Fitting an antibody Fv to a putative chaperone protein from Escherichia coli

The site on this putative E. coli chaperone poses a problem of mixed chemistry. Its helices and loops set leucine, methionine and aromatic rings beside glutamates and lysines, so a binder has to cover nonpolar surface while accommodating the charges next to it.

The target sequence, which may be one domain of the protein, is: MGQGDAMYELGKYYLTNNDDPENNAEAIQWLTGAAQRGRIEAIFLLAEMYLYGTKDIAKDENHALHWYEKATRLGSTEAQHQTAAMYAQGTGTKIDNKQAWMWLTIAGNNNPWIEKDALRCLMSEQDIQDAEQTAANCKRLLRI

The starting Fv is: VH: EVQLVESGGGLVQPKGSLKLSCAASGFTFKTYWMNWVRQAPGKGLEWVARIQNLQGLYVTYYADSVKDRFTISRDDSQSMLYLQMNNLKTEDTAMYYCVREPPDYWGQGTSVTVSS VL: DIQMTQSPASLSASVGETVTITCRASGNVYPRLAWFQQKQGKSPQLLVYNTYFLADGVPSRFSGSGSGTQYSLKINSLQPEDFGSYYCQHYRRPPLTFGGGTKLEIK

The two are predicted to dock like this:
């Protein structure tokens, strides 16, 4: 049993027990610790909290992208699709079609927010070749 | 206060057309993704269509039951959401709701009845 | 497409009881799962979004939880105003399907 698993369970406990006004702050601390240790579910929950904001966390799309990128590098296909969409659309980052193409290549073409063919219309052949080379290198180095 | 007000419902014959409107106020409409959801009489909720914002390139999605017959659109300068419904069928009879995403605010709905 | 299986379809309970309504998704929707309450003749109202977070103005006796494909809404100490229909919905990716609903009735 990993420390990240225990931290995630504590974070969930504080999110579901609303009788103490400090429970949301406590939940955020535990979820952050779990996310730092690579617990995918904690990463996604924090990323969504930053993406949309909560009563206790101001919306911060750049911070949300940070967490989605961590899950992406850990091999989460769902995070890879989210990260690709954020780069293609400029959510929390400047638009970067090469990064979007790279993660779409790794995750597959069934992204629910962008289509690879539409993205191709915005990219040069060199950009596409560079992104595909980076995707191949990334898959090998991260063993994903 | 956030408000979503649907209009344009009514009685229409099968294979007819109808265009629904939703007037939004009390929030920055152009930054939100918007949806239509419907509810047939005595039945549950059914998602119909979504349109993303400018940042999301206005990408649209449709339930299979309405694909190629319905068109969702938006006018950000007027804070309006639309649903063009063509080739209507009796199974399209429902209350139609305008819903922003996340789905925290719903309109009161506009009724569409498709009947011979 | 991800389908939502909501249970039970109907539930009778007394004021003061605690009830739990569940949804099972046919694929991973975490954390993009919402719960709604609908009173007869009214529009649905959001209770919980992103699995855990109460919408503004929702009493703390409501709570959501879940992960992966299994989700629940718990209502502690039922009040007369809590009777009505409840729906889950995922918004992970289109189609944004709803559960079949749960009618919560006074016993």
């Amino acid at each position: 049993m990993g420390q990240g698993d225990a931290m995630y369970e504590l974070g969930k406990y504080y999110l579901t027990n609303n009788d103490d006004p400090e429970n949301n702050a406590e939940a955020i601390q535990w979820l952050t610790g779990a996310a730092q240790r690579g617990r995918i579910e904690a990463i996604f929950l924090l990323a969504e909290m930053y993406l949309y904001g909560t009563k206790d966390i101001a919306k911060d799309e750049n911070h949300a992208l940070h967490w989605y990128e961590k899950a992406t590098r850990l091999g989460s296909t769902e995070a890879q699709h989210q990260t690709a969409a954020m780069y293609a659309q400029g959510t929390g980052t400047k638009i970067d079609n090469k990064q979007a193409w790279m993660w779409l290549t790794i995750a597959g073409n069934n992204n629910p927010w962008i289509e690879k063919d539409a993205l191709r219309c915005l990219m040069s052949e060199q950009d596409i070749q560079d992104a595909e080379q980076t995707a191949a290198n990334c898959k090998r180095l991260l063993r994903i | 206060e956030v408000q979503l007000v649907e209009s344009g419902g009514g009685l229409v014959q099968p294979k007819g057309s109808l265009k629904l409107s939703c007037a939004a106020s009390g929030f920055t409409f152009k930054t939100y993704w918007m949806n239509w959801v419907r509810q047939a009489p005595g039945k549950g909720l059914e998602w119909v269509a979504r349109i993303q914002n400018l940042q999301g390139l206005y990408v649209t999605y449709y339930a299979d039951s309405v694909k190629d017959r319905f068109t969702i659109s938006r006018d950000d300068s007027q804070s309006m959401l639309y649903l063009q419904m063509n080739n209507l069928k009796t199974e399209d009879t429902a209350m139609y709701y305008c819903v922003r995403e996340p789905p925290d605010y719903w309109g009161q709905g506009t009724s569409v009845t498709v009947s011979s | 497409d991800i389908q939502m299986t909501q249970s039970p379809a109907s539930l009778s309970a007394s004021v003061g009881e605690t009830v739990t309504i569940t949804c099972r998704a046919s694929g991973n929707v975490y954390p993009r799962l919402a719960w709604f309450q609908q009173k007869q003749g009214k529009s649905p109202q959001l209770l919980v979004y992103n699995t855990y977070f109460l919408a503004d103005g929702v009493p703390s006796r409501f709570s959501g939880s879940g992960s992966g494909t299994q989700y629940s809404l718990k209502i502690n100490s039922l009040q007369p105003e809590d009777f009505g229909s409840y729906y889950c919905q995922h918004y992970r990716r289109p189609p944004l399907t709803f559960g079949g609903g749960t009618k919560l009735e006074i016993k």

Residues are numbered sequentially along each chain, without an antibody numbering scheme. Binder residues are labelled heavy or light, and all others belong to the target. Every structure and binding outcome here is a computed prediction, with no measurement behind it. Each design is built on and compared with the baseline, the best sequence so far.

1. Light T51I, in CDR-L2, performs on a par with the baseline in silico. Neither threonine nor isoleucine keeps steady contact with the target, which probably explains the indifference. Nearby, target L45 exchanges a contact with light F53 for one with light Y30. The starting Fv remains the baseline.

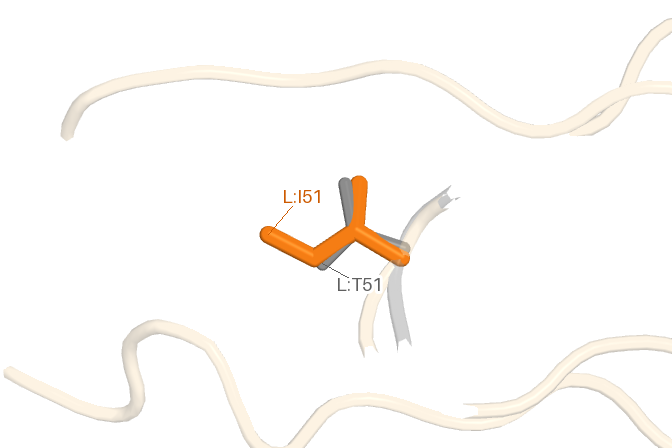
Light T51I has no target residue near enough to draw; close-ups show the old side chain in gray, the new one in orange and any target residues in blue. In every panel, a dashed line is a polar contact in that particular model; the discussion ignores those that don't recur across predictions.

2. Heavy G56R/heavy P102K/light R92I underperforms by a wide margin in silico. In the baseline, heavy G56 in CDR-H2 grazes target Q89, heavy P102 in CDR-H3 rests on target Y52, and light R92 in CDR-L3 forms a salt bridge and a hydrogen bond with target E78. The variant cannot be placed reliably on the target. Crowding by the two long, charged side chains or loss of the salt bridge could contribute, but their effects cannot be separated. All three substitutions are dropped.

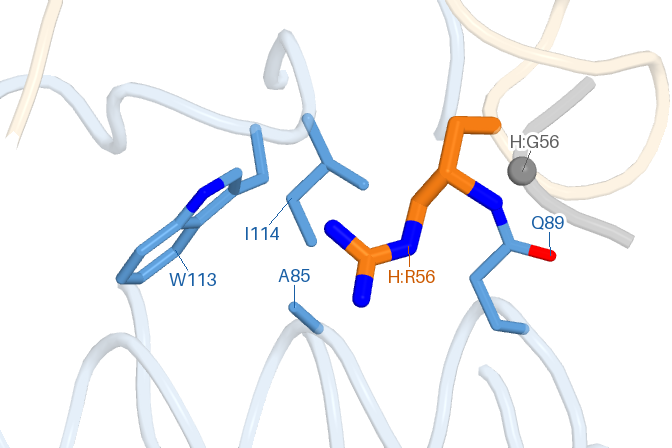
Heavy G56R is shown with target A85, Q89, W113 and I114.

3. With light Y52W, the design falls far below the baseline in silico. This CDR-L2 tyrosine lies against target K12, L15, T16 and L45, a largely nonpolar helical patch with a polar rim. Tryptophan yields no dependable binding mode. It is also aromatic, but its larger, differently shaped ring system may not fit the same space. Tyrosine stays.

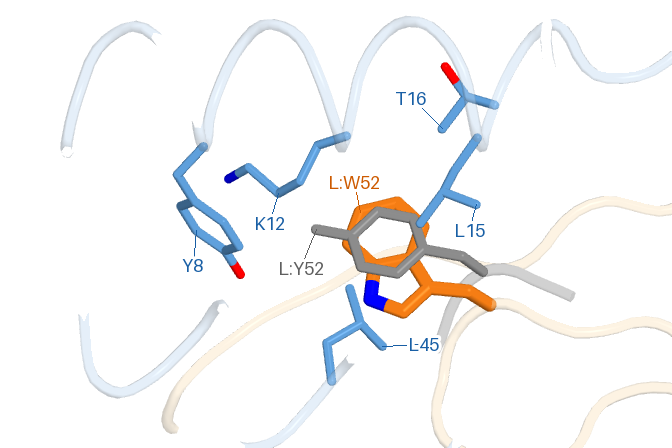
Light Y52W is shown with target Y8, K12, L15, T16 and L45.

4. The neighbouring substitution, light F53V, underperforms in silico. Phenylalanine covers target L15, L45 and M49, whereas valine touches only target T54. A short, branched side chain apparently cannot reach across this hydrophobic cluster, so the baseline keeps its ring.

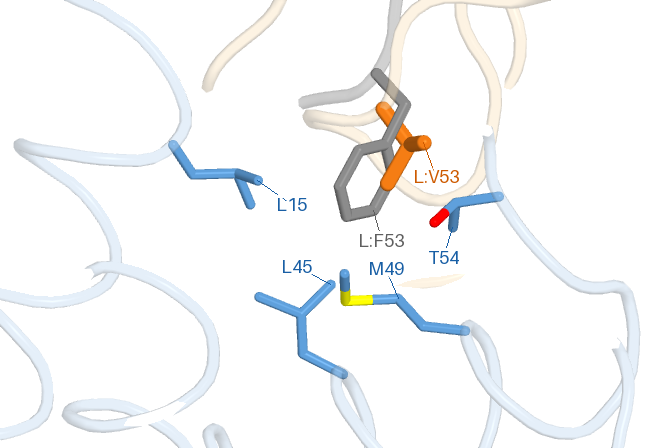
Light F53V is shown with target L15, L45, M49 and T54.

5. Heavy Q55Y, in CDR-H2, underperforms severely in silico. The glutamine lies against target Q89, and with tyrosine the model finds no convincing arrangement of the complex. A rigid ring may be hard to accommodate where a flexible amide sits, although that single contact does not explain so large a loss. Glutamine is retained.

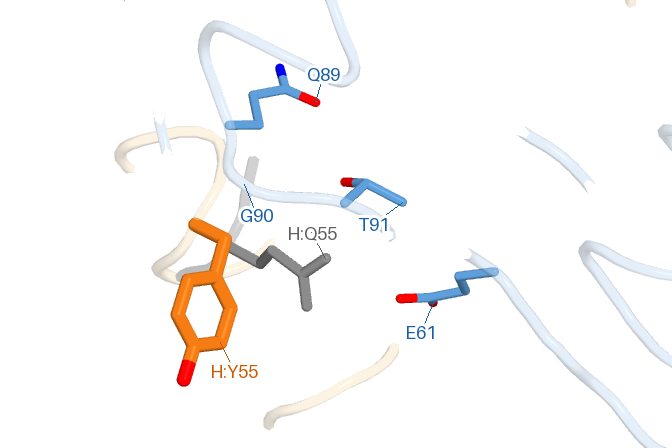
Heavy Q55Y, overlaid on the earlier design's pose, is shown with target E61, Q89, G90 and T91.

6. In silico, light Y30K greatly underperforms the baseline. This CDR-L1 tyrosine packs against target E41 and F44 and hydrogen bonds to target Y8 and the E41 backbone. With lysine, the predicted placement becomes unreliable. A positive charge near a glutamate looks attractive, but lysine offers no flat face to target F44 and probably cannot replace the ring's packing. The substitution is discarded.

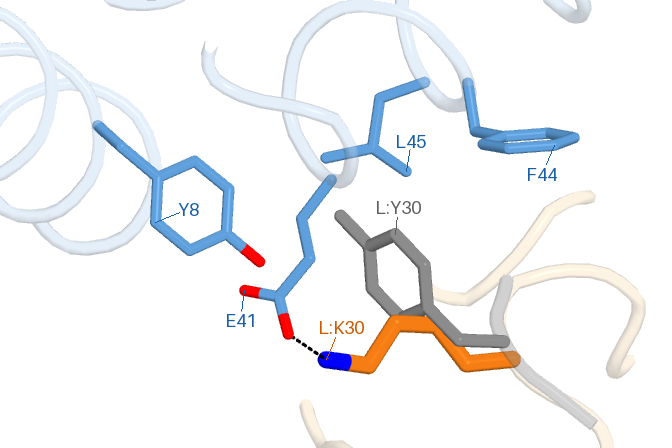
Light Y30K is shown with target Y8, E41, F44 and L45.

7. Light R92Y outperforms the baseline in silico. Arginine engages only target E78, through packing, a salt bridge and a backbone hydrogen bond. Tyrosine gives up those polar interactions but packs against both target E78 and W113. Meanwhile, heavy Y61 moves its hydrogen bond from the backbone of target P112 to target E115. Spanning a helix and a loop with one ring seems to be worth more here than an ion pair, which must compete with water. This design becomes the baseline.

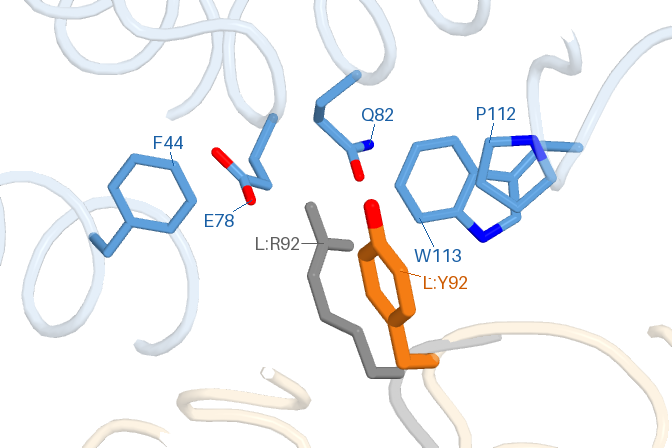
Light R92Y is shown with target F44, E78, Q82, P112 and W113.

8. Light Y52V leaves the design far behind the new baseline in silico. Valine still touches target L15 and L45 but loses K12 and T16. Added contacts between light Y30 and target F44, and between light S63 and target T16, do not compensate. Since the larger tryptophan also fares badly, the patch appears to select for shape as well as hydrophobicity. The baseline is unchanged.

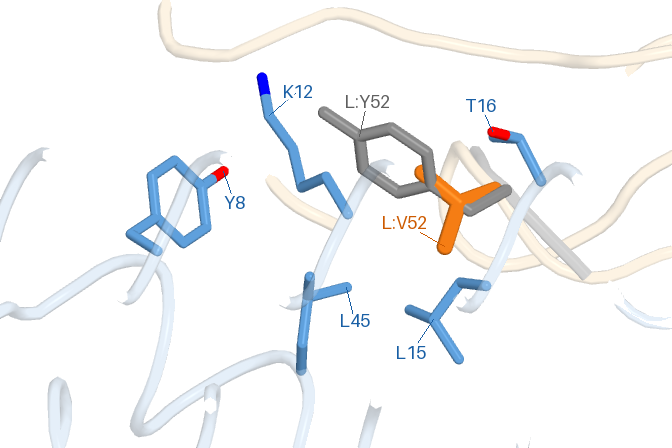
Light Y52V is shown with target Y8, K12, L15, T16 and L45.

9. With light N50M in CDR-L2, the design outperforms the baseline in silico. Asparagine touches and hydrogen bonds to target E48. Methionine loses that bond but keeps the packing and extends it to target M49 and Y52, so its flexible, nonpolar chain probably buries more of this helix. The gain comes even though heavy L57 loses contact with target A118, and heavy V59 and Y61 with target E115. Methionine joins light Y92 in the baseline.

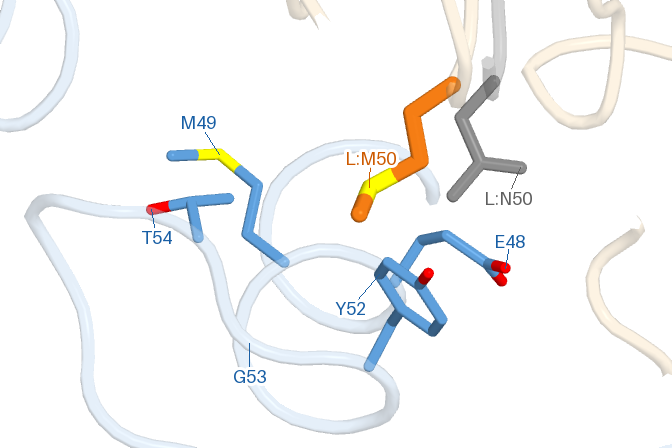
Light N50M is shown with target E48, M49, Y52, G53 and T54.

10. The combination light P31F/Y49L/P94G outperforms that baseline in silico. In CDR-L1, light P31 touches target F44, L45 and E48, while phenylalanine reaches target Y8, E41 and L45. In the framework, light Y49 only brushes target G53 and T54, while leucine packs against target Y52. In CDR-L3, glycine gives up the faint contact of light P94 with target P112.

Neighbouring residues adjust too. Light Y30 leaves target Y8 and E41 and packs against F44 and E78, light Y52 loses target K12, and heavy L57 regains target A118. Better nonpolar coverage is a plausible reason for the gain, but no substitution can be credited alone. All three are carried forward.

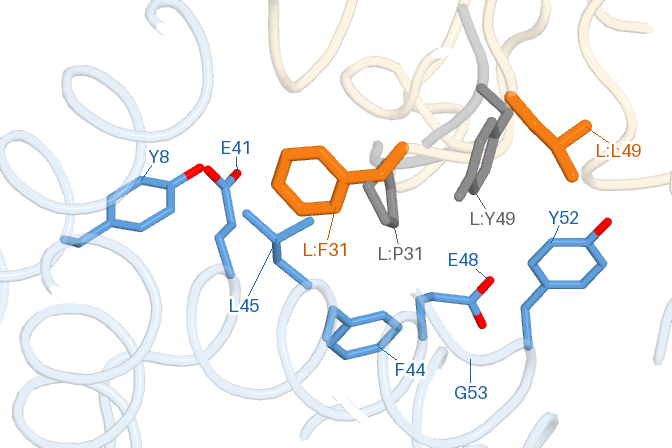
Light P31F/Y49L is shown with target Y8, E41, F44, L45, E48, Y52 and G53.

11. Heavy L57F, in CDR-H2, roughly matches the baseline in silico. Leucine and phenylalanine both lie against target A118 and L122. The ring finds no additional partner, which may be why the extra bulk brings no benefit. Leucine stays.

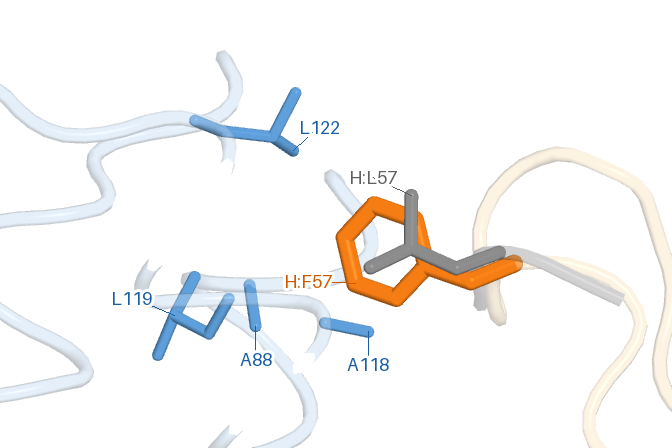
Heavy L57F is shown with target A88, A118, L119 and L122.

12. Replacing three tyrosines in light Y30L/Y52R/Y92M gives a design that underperforms drastically in silico. In the baseline, light Y30 covers target F44 and E78, and light Y52 covers target L15 and L45. Light Y92 hydrogen bonds to target E78 and holds target W113 through packing and a backbone hydrogen bond. The variant has no trustworthy pose. It removes three rings and brings a charge to a leucine patch, but the share of each substitution is unknown. None is kept.

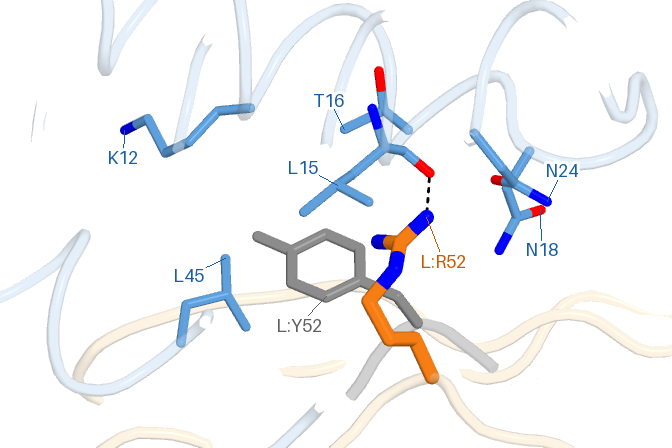
Light Y52R is shown with target K12, L15, T16, N18, N24 and L45.

13. Light Y52L also underperforms heavily in silico. Tyrosine touches target L15 and L45, while leucine retains only L45. That lost contact seems small for so large a drop, but together with the tryptophan and valine results it suggests a need for tyrosine's flat shape, length or hydroxyl. The baseline stands.

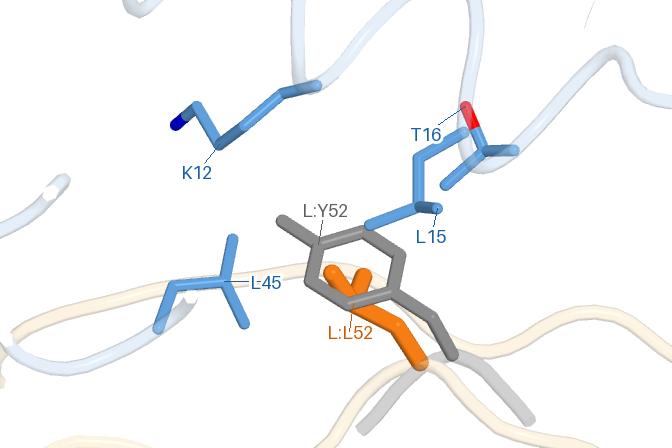
Light Y52L is shown with target K12, L15, T16 and L45.

14. Heavy L57H makes little difference in silico. Histidine keeps the leucine's contact with target L122 and loses the one with A118. With leucine, phenylalanine and histidine performing alike, this position appears tolerant of both shape and polarity. Leucine is retained.

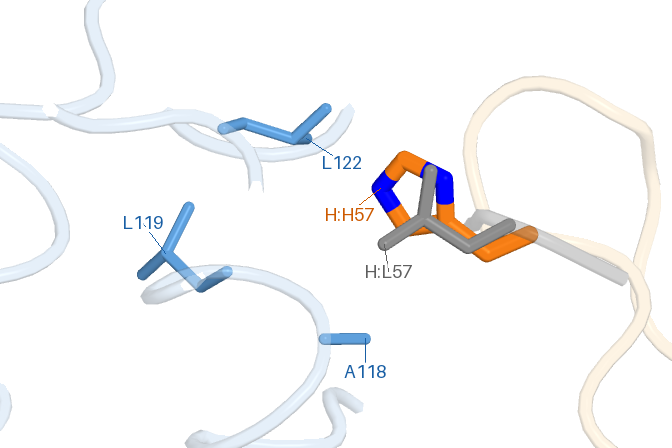
Heavy L57H is shown with target A118, L119 and L122.

The best design overall is design 10, which carries light P31F/Y49L/N50M/R92Y/P94G with an unchanged heavy chain. It far outperforms the starting Fv in silico, and its interface is predicted with confidence.

Its sequence is: VH: EVQLVESGGGLVQPKGSLKLSCAASGFTFKTYWMNWVRQAPGKGLEWVARIQNLQGLYVTYYADSVKDRFTISRDDSQSMLYLQMNNLKTEDTAMYYCVREPPDYWGQGTSVTVSS VL: DIQMTQSPASLSASVGETVTITCRASGNVYFRLAWFQQKQGKSPQLLVLMTYFLADGVPSRFSGSGSGTQYSLKINSLQPEDFGSYYCQHYYRGPLTFGGGTKLEIK

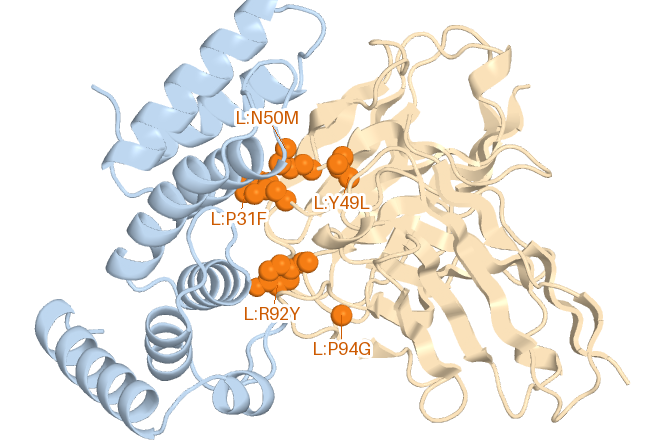
The final complex shows the target in pale blue, the binder in pale orange and the side chains that differ from the start as orange spheres.

For this target, the predictions favor broad, well-fitted packing, much of it from light-chain rings. They favor tyrosine at light 52 and phenylalanine at light 53 over the hydrophobic patch of target L15, L45 and M49, and tyrosine at light 30 against target F44. Methionine at light 50 and tyrosine at light 92 are preferred to the original polar residues, apparently because they reach further surface at target M49, Y52 and W113. Light F31, L49 and G94 are supported only as a set.

Around this core, the modelled complex keeps light R32 paired with target E48 and Q82, heavy W33 and Q52 on target W113, and heavy P102 and D104 on target Y52, though none of these is tested alone. Glutamine is favored over tyrosine at heavy 55, while heavy 57 and light 51 tolerate the alternatives tried. The predictions argue against swapping light Y52 for a bulkier ring or an aliphatic side chain, shrinking light F53, or trading the ring at light 30 for a positive charge merely because a glutamate lies nearby.